# Side-chain replacements in a nanobody designed against a bacterial DUF4242 protein

The target was a bacterial DUF4242 domain-containing protein.

Target sequence: MPRYVVERDLPDAGKLSSSDLQGISQKSCDVLEQLGPKVQWVESYVTDDKVYCVYISPDETLIRKHAELGEFPVTSIKEVKTIIDPTTAE

Starting nanobody, numbered sequentially along the chain: EVQLVESGGGLVQPGGSLRLSCAASGRAFSIYIAGWYRQAPGKGRELVAGISALGRRTGYADSVKGRFTISRDNAKNTLYLQMNSLRPEDTAVYYCAFSVQLDISSDPEKYDYWGQGTLVTVSS

Co-folded model of the target and the binder:
């Protein structure tokens, strides 16, 4: 099943409190429950002004619906074609 | 931490208009649902209007429908309340409130961040 990276412009995302992050995570989980088990949130990387979210989903449509229902900003959605790490050099 | 600064309160005659603003700083403003609450003397805080994080959904108390309009400008980190056709019963301290939730709530305990309030007095 395809993996996607979603880029979100979110000024001052790095200054979000633990309480804010817990609330965002709960909101995301609530929306995922509405969408069903085909879309899975893997993890998100919160930086100073951007959030990069990783999903497993059959297509981009469910990821856009997740953003619409949760009202999360979307800057780009990219399908992961391959994953590399240090073992790839071997 | 969020810093919230309300402005636009004041004295106005019945039938008049005011525009309240709530400026937020140091935060990812677009993650929050937001609302305006008011508290009249001797009463609890009541939800006046709420708006979803990207502004696609709004809700209003029955007492203000058709007269008040909530809006937000996420590029400027600002929440607004346009109040038209003001009545003496609209006299209250108005507070902006923010939270990370899926849906707008009338329960003030669901909101994590509050401004200090701005007084609106509607009197002849």
């Amino acid at each position: 099943m395809p993996r996607y990276v979603v880029e979100r412009d979110l000024p001052d995302a790095g200054k979000l409190s633990s309480s804010d992050l817990q609330g965002i995570s709960q909101k995301s989980c609530d929306v995922l429950e509405q969408l069903g088990p085909k879309v899975q949130w893997v993890e998100s990387y919160v930086t100073d002004d951007k959030v990069y979210c990783v999903y497993i989903s059959p297509d981009e449509t469910l990821i856009r619906k997740h953003a619409e229902l949760g009202e999360f900003p979307v800057t780009s959605i990219k399908e992961v074609k391959t994953i590399i790490d240090p073992t790839t050099a071997e | 931490e969020v810093q919230l600064v309300e402005s636009g309160g004041g004295l106005v005659q019945p039938g008049g208009s005011l525009r309240l603003s709530c400026a937020a700083s140091g935060r990812a403003f677009s993650i929050y649902i937001a609302g305006w609450y008011r508290q009249a003397p001797g009463k609890g805080r009541e939800l006046v209007a709420g708006i979803s994080a990207l502004g696609r959904r709004t809700g209003y108390a029955d007492s203000v429908k058709g007269r008040f309009t909530i809006s937000r400008d996420n590029a400027k980190n600002t929440l607004y309340l346009q109040m038209n056709s003001l009545r003496p019963e609209d006299t209250a301290v108005y507070y902006c409130a923010f939270s990370v939730q899926l849906d707008i709530s009338s329960d003030p305990e669901k909101y994590d961040y509050w401004g200090q309030g701005t007084l609106v007095t509607v009197s002849s």

All structures and outcomes described here were predicted by computation, not measured.

## Round 1: L54M + R57Y + Y113F

L54M + R57Y + Y113F appeared detrimental to predicted binding and was discarded. In the parent sequence, CDR2 residues Leu54 and Arg57 held target Glu71 through a backbone hydrogen bond and a salt bridge, while CDR3 Tyr113 hydrogen-bonded to target Ser17 and Asp20. The variant could not be placed reliably, possibly because it lacked the arginine's charge.

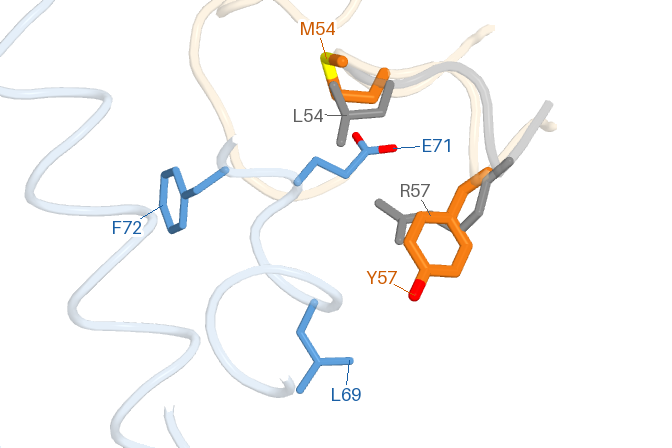
L54M + R57Y near target Leu69, Glu71 and Phe72, with old side chains gray, new ones orange and target residues blue. Throughout, dashed lines are the polar contacts of just the one model drawn; some don't hold up in repeat predictions, and the text doesn't count them.

## Round 2: A28T + L54N + D103R

The verdict on A28T + L54N + D103R was essentially unchanged predicted binding, so the parent sequence stayed. Binder Asn54 preserved leucine's contacts with target Glu71, but Thr28 lost alanine's packing on target Leu10 and backbone bond to Pro11. Binder Arg103 only grazed target Gln34. Elsewhere, a new hydrogen bond to target Ser19 may have offset contacts lost by binder Ile31 and Ser52.

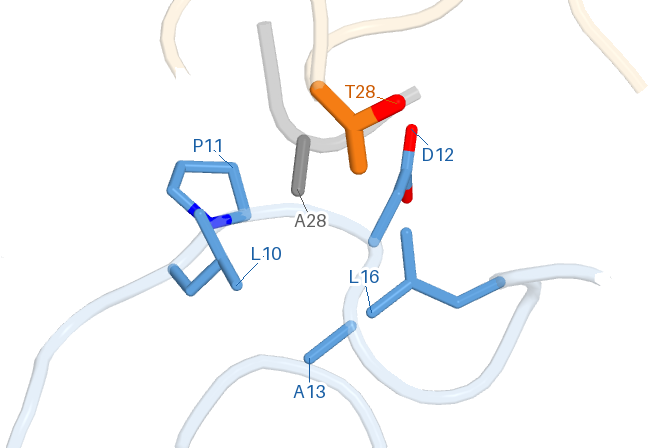
A28T near target Leu10, Pro11 and Asp12.

## Round 3: G26D + R56K + L102I

Taken together, G26D + R56K + L102I appeared binding-neutral in the prediction and was not kept. Binder position 26 remained peripheral, and Lys56 lay against target Glu71 as arginine had. Binder Ile102 still met target Lys27 but exchanged Val31 for Asp30, suggesting some latitude in aliphatic shape.

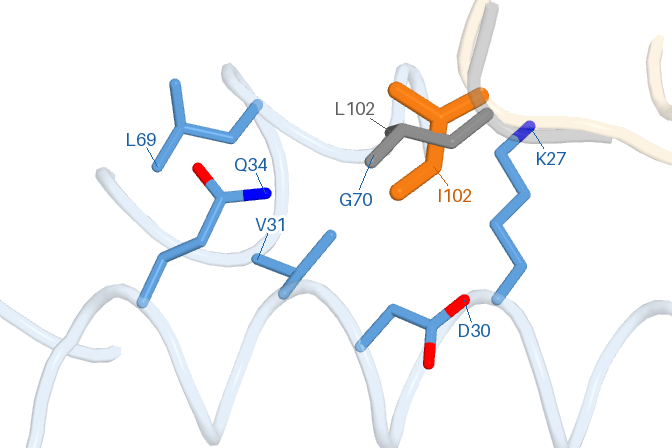
L102I near target Lys27, Asp30 and Val31.

## Round 4: S52M + L54F

S52M + L54F appeared harmful to modelled binding and was dropped. Binder Ser52 had hydrogen-bonded to target Glu71, against which Leu54 also packed. Larger side chains may have crowded the glutamate, although no dependable pose was available to show this.

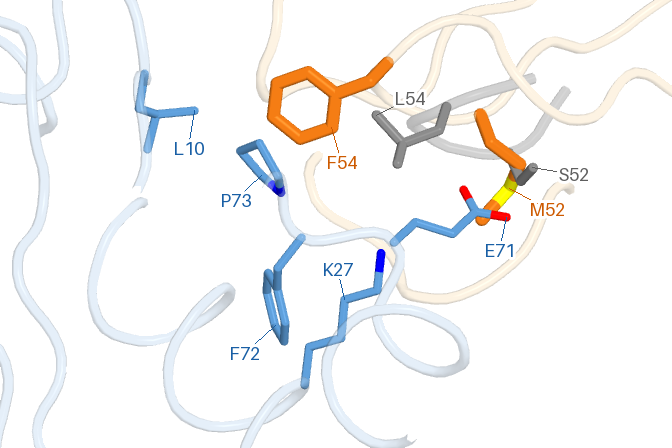
S52M + L54F near target Glu71, Phe72 and Pro73.

## Round 5: L54F + G55H + V100I

The verdict on L54F + G55H + V100I was reduced predicted binding, and the parent sequence stood. Binder Leu54 and Gly55 had bordered target Glu71, while Val100 had rested on Gly23 and Ile24 of a target helix. With bulk added at both sites and the new pose uncertain, the cause remained unresolved.

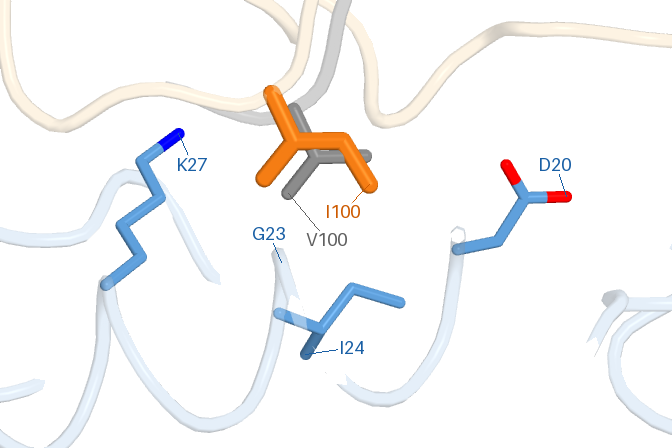
V100I near target Asp20, Gly23 and Ile24.

## Round 6: R56Y + D112R

As a pair, R56Y + D112R appeared to favor predicted binding and entered the parent sequence. Binder Tyr56 maintained packing on target Glu71, and Arg112 hydrogen-bonded to target Ser19, whereas aspartate had made no stable contact. Either the aromatic surface or a positive charge near target Asp20 could have helped.

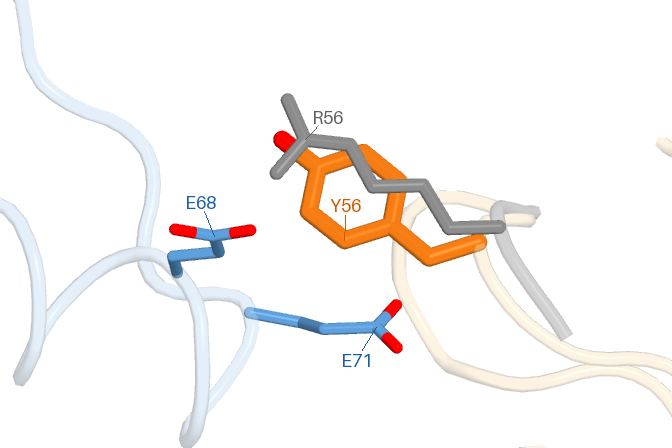
R56Y near target Glu68 and Glu71.

## Round 7: I31Y + Q101Y + R112E

I31Y + Q101Y + R112E appeared detrimental to computed binding and was rejected. Binder Ile31 had nestled among target Leu10, Leu16, Asp20 and Ile24, while Gln101 skimmed target Lys27 and Arg112 bonded to target Ser19. No reliable pose emerged. Tyrosine may have been too large or polar for the mostly hydrophobic patch around binder position 31.

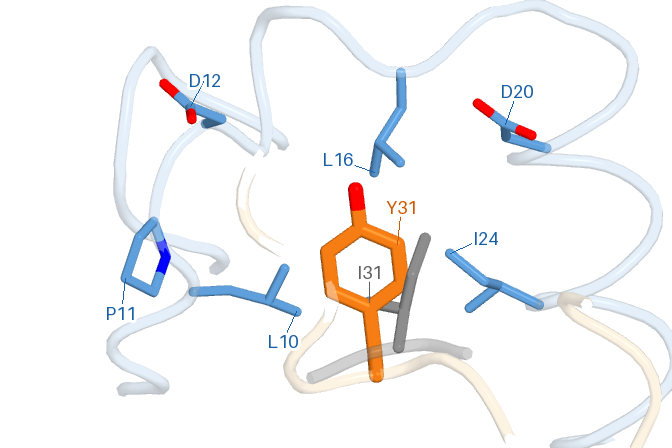
I31Y near target Leu10, Leu16 and Ile24.

## Round 8: Y32H + L102D + R112H

The verdict on Y32H + L102D + R112H was greatly reduced predicted binding, and it was discarded. Binder Tyr32 and Arg112 had hydrogen-bonded to target Asp20 and Ser19, and Leu102 had packed on target Lys27 and Val31. The variant's placement was uncertain, but a carboxylate facing that valine was one plausible cost.

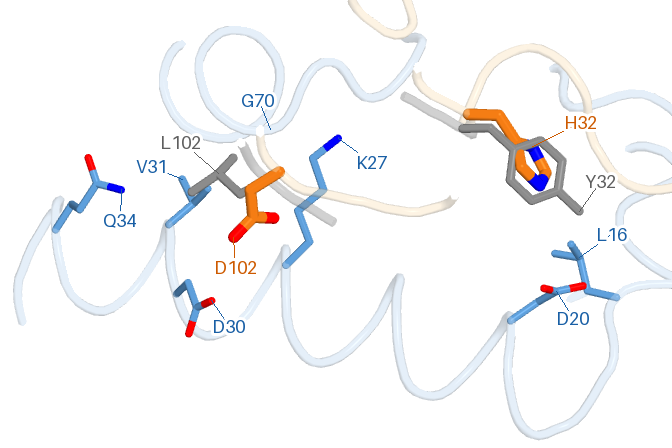
Y32H + L102D near target Asp20, Lys27 and Val31.

## Round 9: A28T + R112D

Taken together, A28T + R112D appeared neutral for predicted binding and was not adopted. Binder Thr28 packed on target Asp12 and Leu16 instead of Leu10, and Asp112 gave up the bond to target Ser19. This hinted that Tyr56 had mattered more in round 6, unless threonine compensated here.

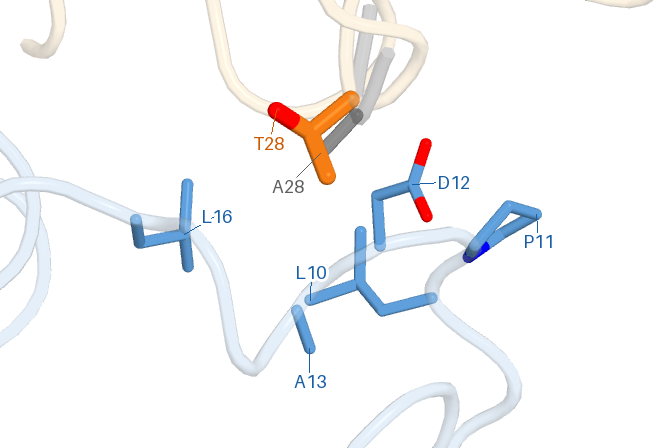
A28T near target Leu10, Asp12 and Leu16.

## Round 10: V100R + R112S + Y113P

V100R + R112S + Y113P appeared severely detrimental to modelled binding and was dropped. Binder Val100 had covered target Asp20, Gly23 and Ile24, with Arg112 and Tyr113 bonding to target Ser19 and Asp20. No trustworthy pose remained. Arginine may have fitted poorly against the helix, and proline may have distorted CDR3.

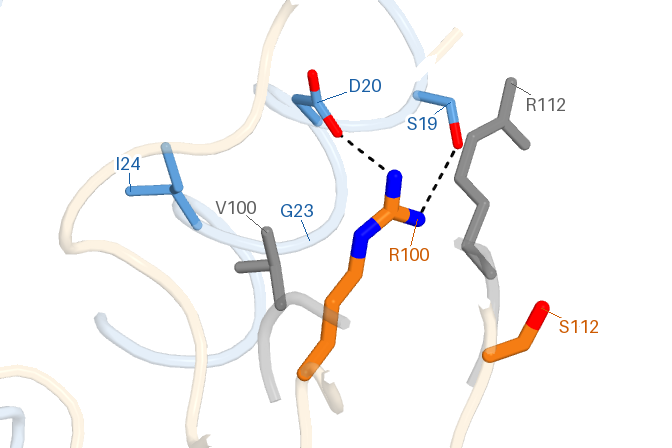
V100R + R112S near target Ser19, Asp20, Gly23 and Ile24.

## Round 11: V100Y + Y113H

The verdict on V100Y + Y113H was much weaker predicted binding, leaving the parent sequence in place. The replacements again altered binder residues that had engaged target Asp20, and the pose was undetermined. Target Gly23, lacking a side chain, probably allowed a close approach that suited valine better than a large ring.

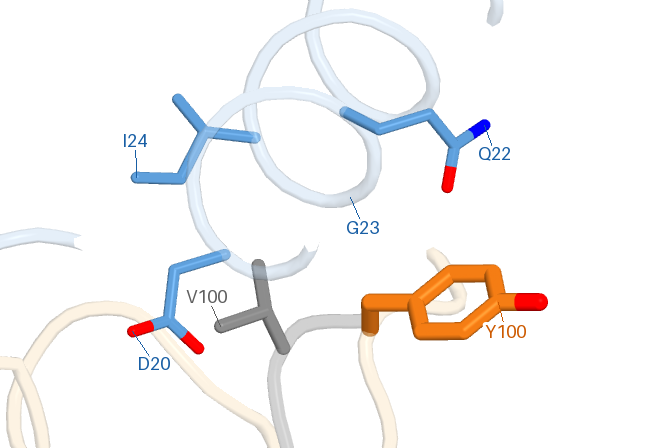
V100Y near target Asp20, Gly23 and Ile24.

## Round 12: S52G

Taken on its own, S52G appeared to favor predicted binding and was carried forward. The binder lost serine's hydrogen bond to target Glu71, but its Tyr56 gained a backbone bond to that glutamate and its Leu54 gained packing on target Phe72 and Pro73. Removing the side chain apparently let CDR2 settle more closely.

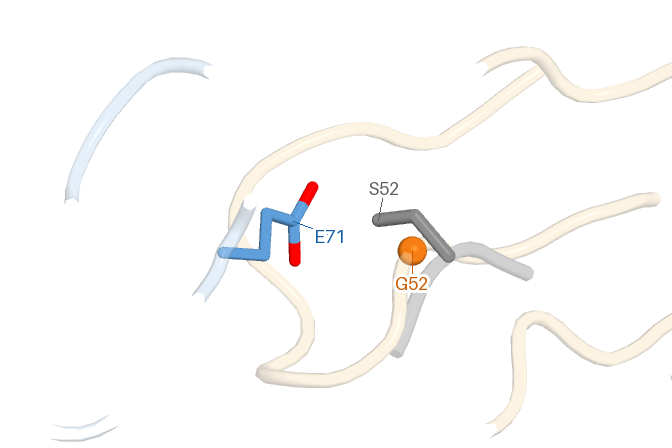
S52G near target Glu71.

## Round 13: L54F + V100Y + Q101W

L54F + V100Y + Q101W appeared very damaging to predicted binding and was rejected. Binder Leu54 had fitted against target Glu71, Phe72 and Pro73, and Val100 against target Gly23 and Ile24, while Gln101 was marginal. Although the pose was unreliable, the result echoed earlier losses involving rings at binder positions 54 and 100.

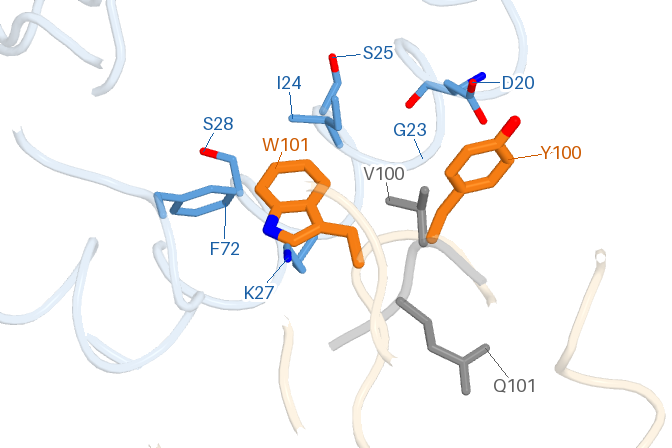
V100Y + Q101W laid onto the parent's pose, near target Gly23, Ile24 and Lys27.

## Round 14: R27W + A28G + G55N

The verdict on R27W + A28G + G55N was sharply reduced computed binding, and it was not kept. Binder Arg27 had formed a salt bridge with target Asp20, Ala28 had touched target Leu10 and Leu16, and the Gly55 backbone had bonded to target Glu71. Without a credible pose, lost CDR1 contacts could not be distinguished from strain in CDR2.

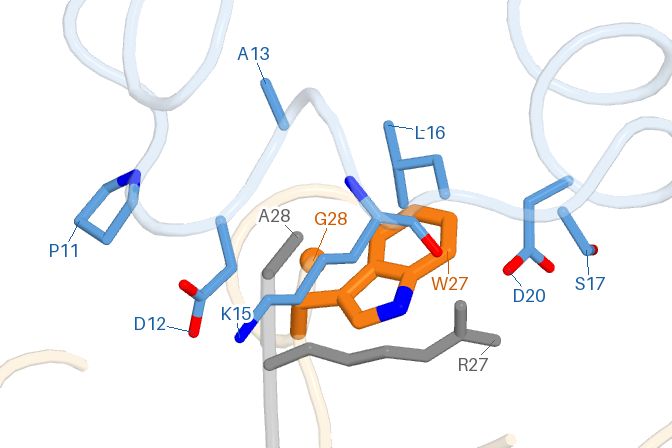
R27W + A28G laid onto the parent's pose, near target Asp12, Leu16 and Asp20.

## Round 15: G26L + R27Y + V100I

As a set, G26L + R27Y + V100I appeared to favor predicted binding strongly and joined the parent sequence. Binder Tyr27 traded the salt bridge for packing on target Asp12 and Lys15. Binder Ile100 reached target Asp20 as well as Gly23 and Ile24, while Leu26 made no lasting contact. Binder Ile31 and Tyr32 loosened their hold on target Asp20, but Ile31 gained a backbone bond to target Lys27. Broader packing plausibly outweighed the losses, though no replacement was tested alone.

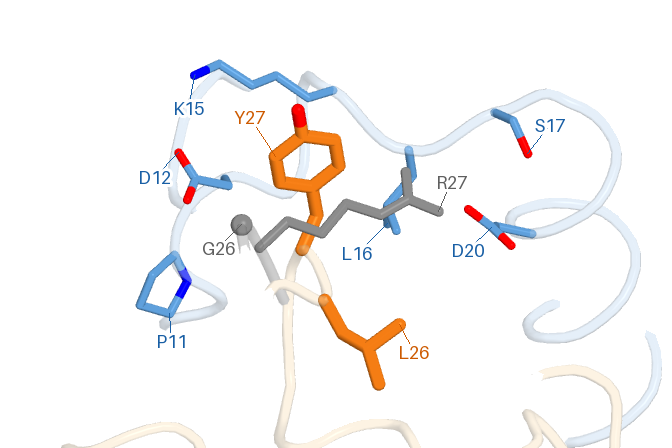
G26L + R27Y near target Asp12, Lys15 and Asp20.

## Round 16: G52S

G52S appeared detrimental to predicted binding, so glycine stayed. Binder Ser52 recovered its bond to target Glu71, but the Leu54 and Tyr56 contacts gained in round 12 disappeared. The reversal supported the inference that the loop's fit outweighed this hydrogen bond.

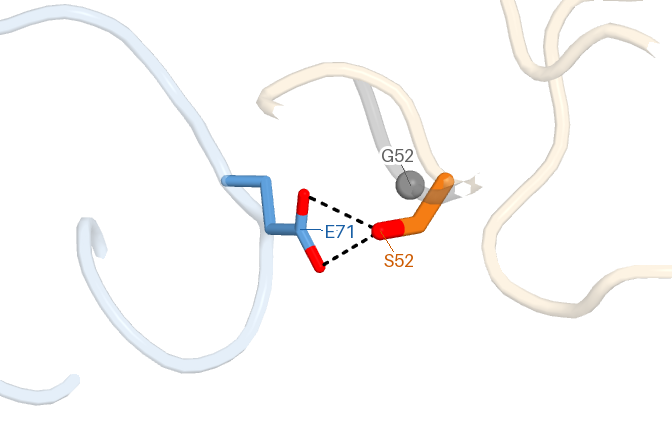
G52S near target Glu71.

## Round 17: A28R + I31L + R57F

The verdict on A28R + I31L + R57F was far weaker modelled binding, and it was discarded. Binder Ala28 and Ile31 had shared the patch at target Leu10 and Leu16, while Arg57 had paired with target Glu71. The variant had no convincing pose. Crowding of the patch and loss of the salt bridge were both possible causes.

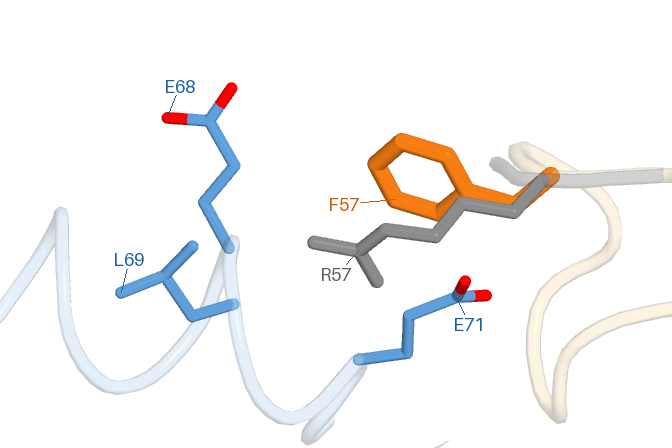
R57F laid onto the parent's pose, near target Glu68, Leu69 and Glu71.

## Round 18: R57G

Taken on its own, R57G appeared to disfavor predicted binding and was dropped. Binder Arg57 had provided a salt bridge and a backbone bond to target Glu71, plus a hydrogen bond to the target Leu69 backbone. Glycine sustained none of these, suggesting that arginine's reach and charge helped anchor CDR2.

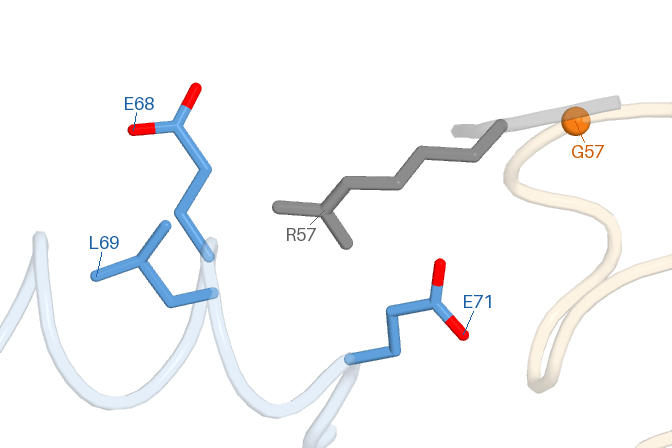
R57G near target Glu68, Leu69 and Glu71.

## Round 19: Y32W + Q101M + Y113F

Y32W + Q101M + Y113F appeared beneficial to predicted binding and was retained. Binder Trp32 packed on target Asp20, which tyrosine had only brushed, and Met101 remained marginal. Binder Phe113 lost the hydrogen bond to target Asp20, but Tyr27 now bonded to and packed on that residue. This rearrangement may have outweighed binder Ile31's lost contacts with target Leu16 and Lys27.

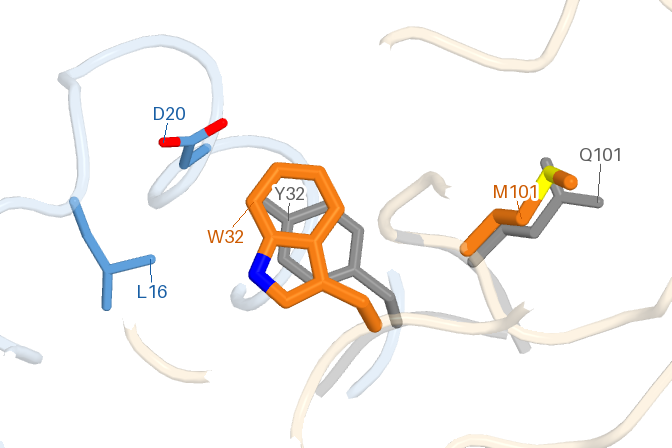
Y32W + Q101M near target Leu16 and Asp20.

## Final design and target preferences

The best design carried G26L + R27Y + Y32W + S52G + R56Y + V100I + Q101M + D112R + Y113F. Its interface was modelled with confidence, and it was predicted to bind far better than the starting nanobody.

Final sequence: EVQLVESGGGLVQPGGSLRLSCAASLYAFSIWIAGWYRQAPGKGRELVAGIGALGYRTGYADSVKGRFTISRDNAKNTLYLQMNSLRPEDTAVYYCAFSIMLDISSDPEKYRFWGQGTLVTVSS

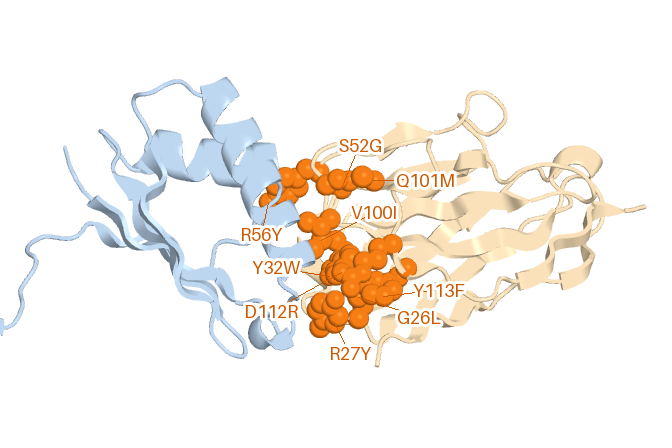
The final complex, with the target pale blue, the binder pale orange and side chains that differ from the start as orange spheres.

The predictions favored a CDR2 that wrapped target Glu71 in backbone hydrogen bonds from binder residues 53 to 57. Single replacements supported glycine at 52, apparently for room, and arginine at 57 for the salt bridge. Binder Leu54 and Tyr56 added packing around this anchor.

On less direct evidence, the predictions favored compact aliphatic side chains on the target's nonpolar surfaces: binder Ala28 and Ile31 around target Leu10, Ile100 over target Gly23 and Ile24, and Leu102 against target Lys27 and Val31. Target Asp20 was best served by aromatic binder residues Tyr27 and Trp32, with a salt bridge from Arg112.

The predictions argued against restoring binder Ser52 or removing Arg57. Combinations containing Phe54, Tyr100, Arg100, Tyr31 or Asp102 in the binder also fared poorly, suggesting that large rings and charges are best avoided at these closely packed positions.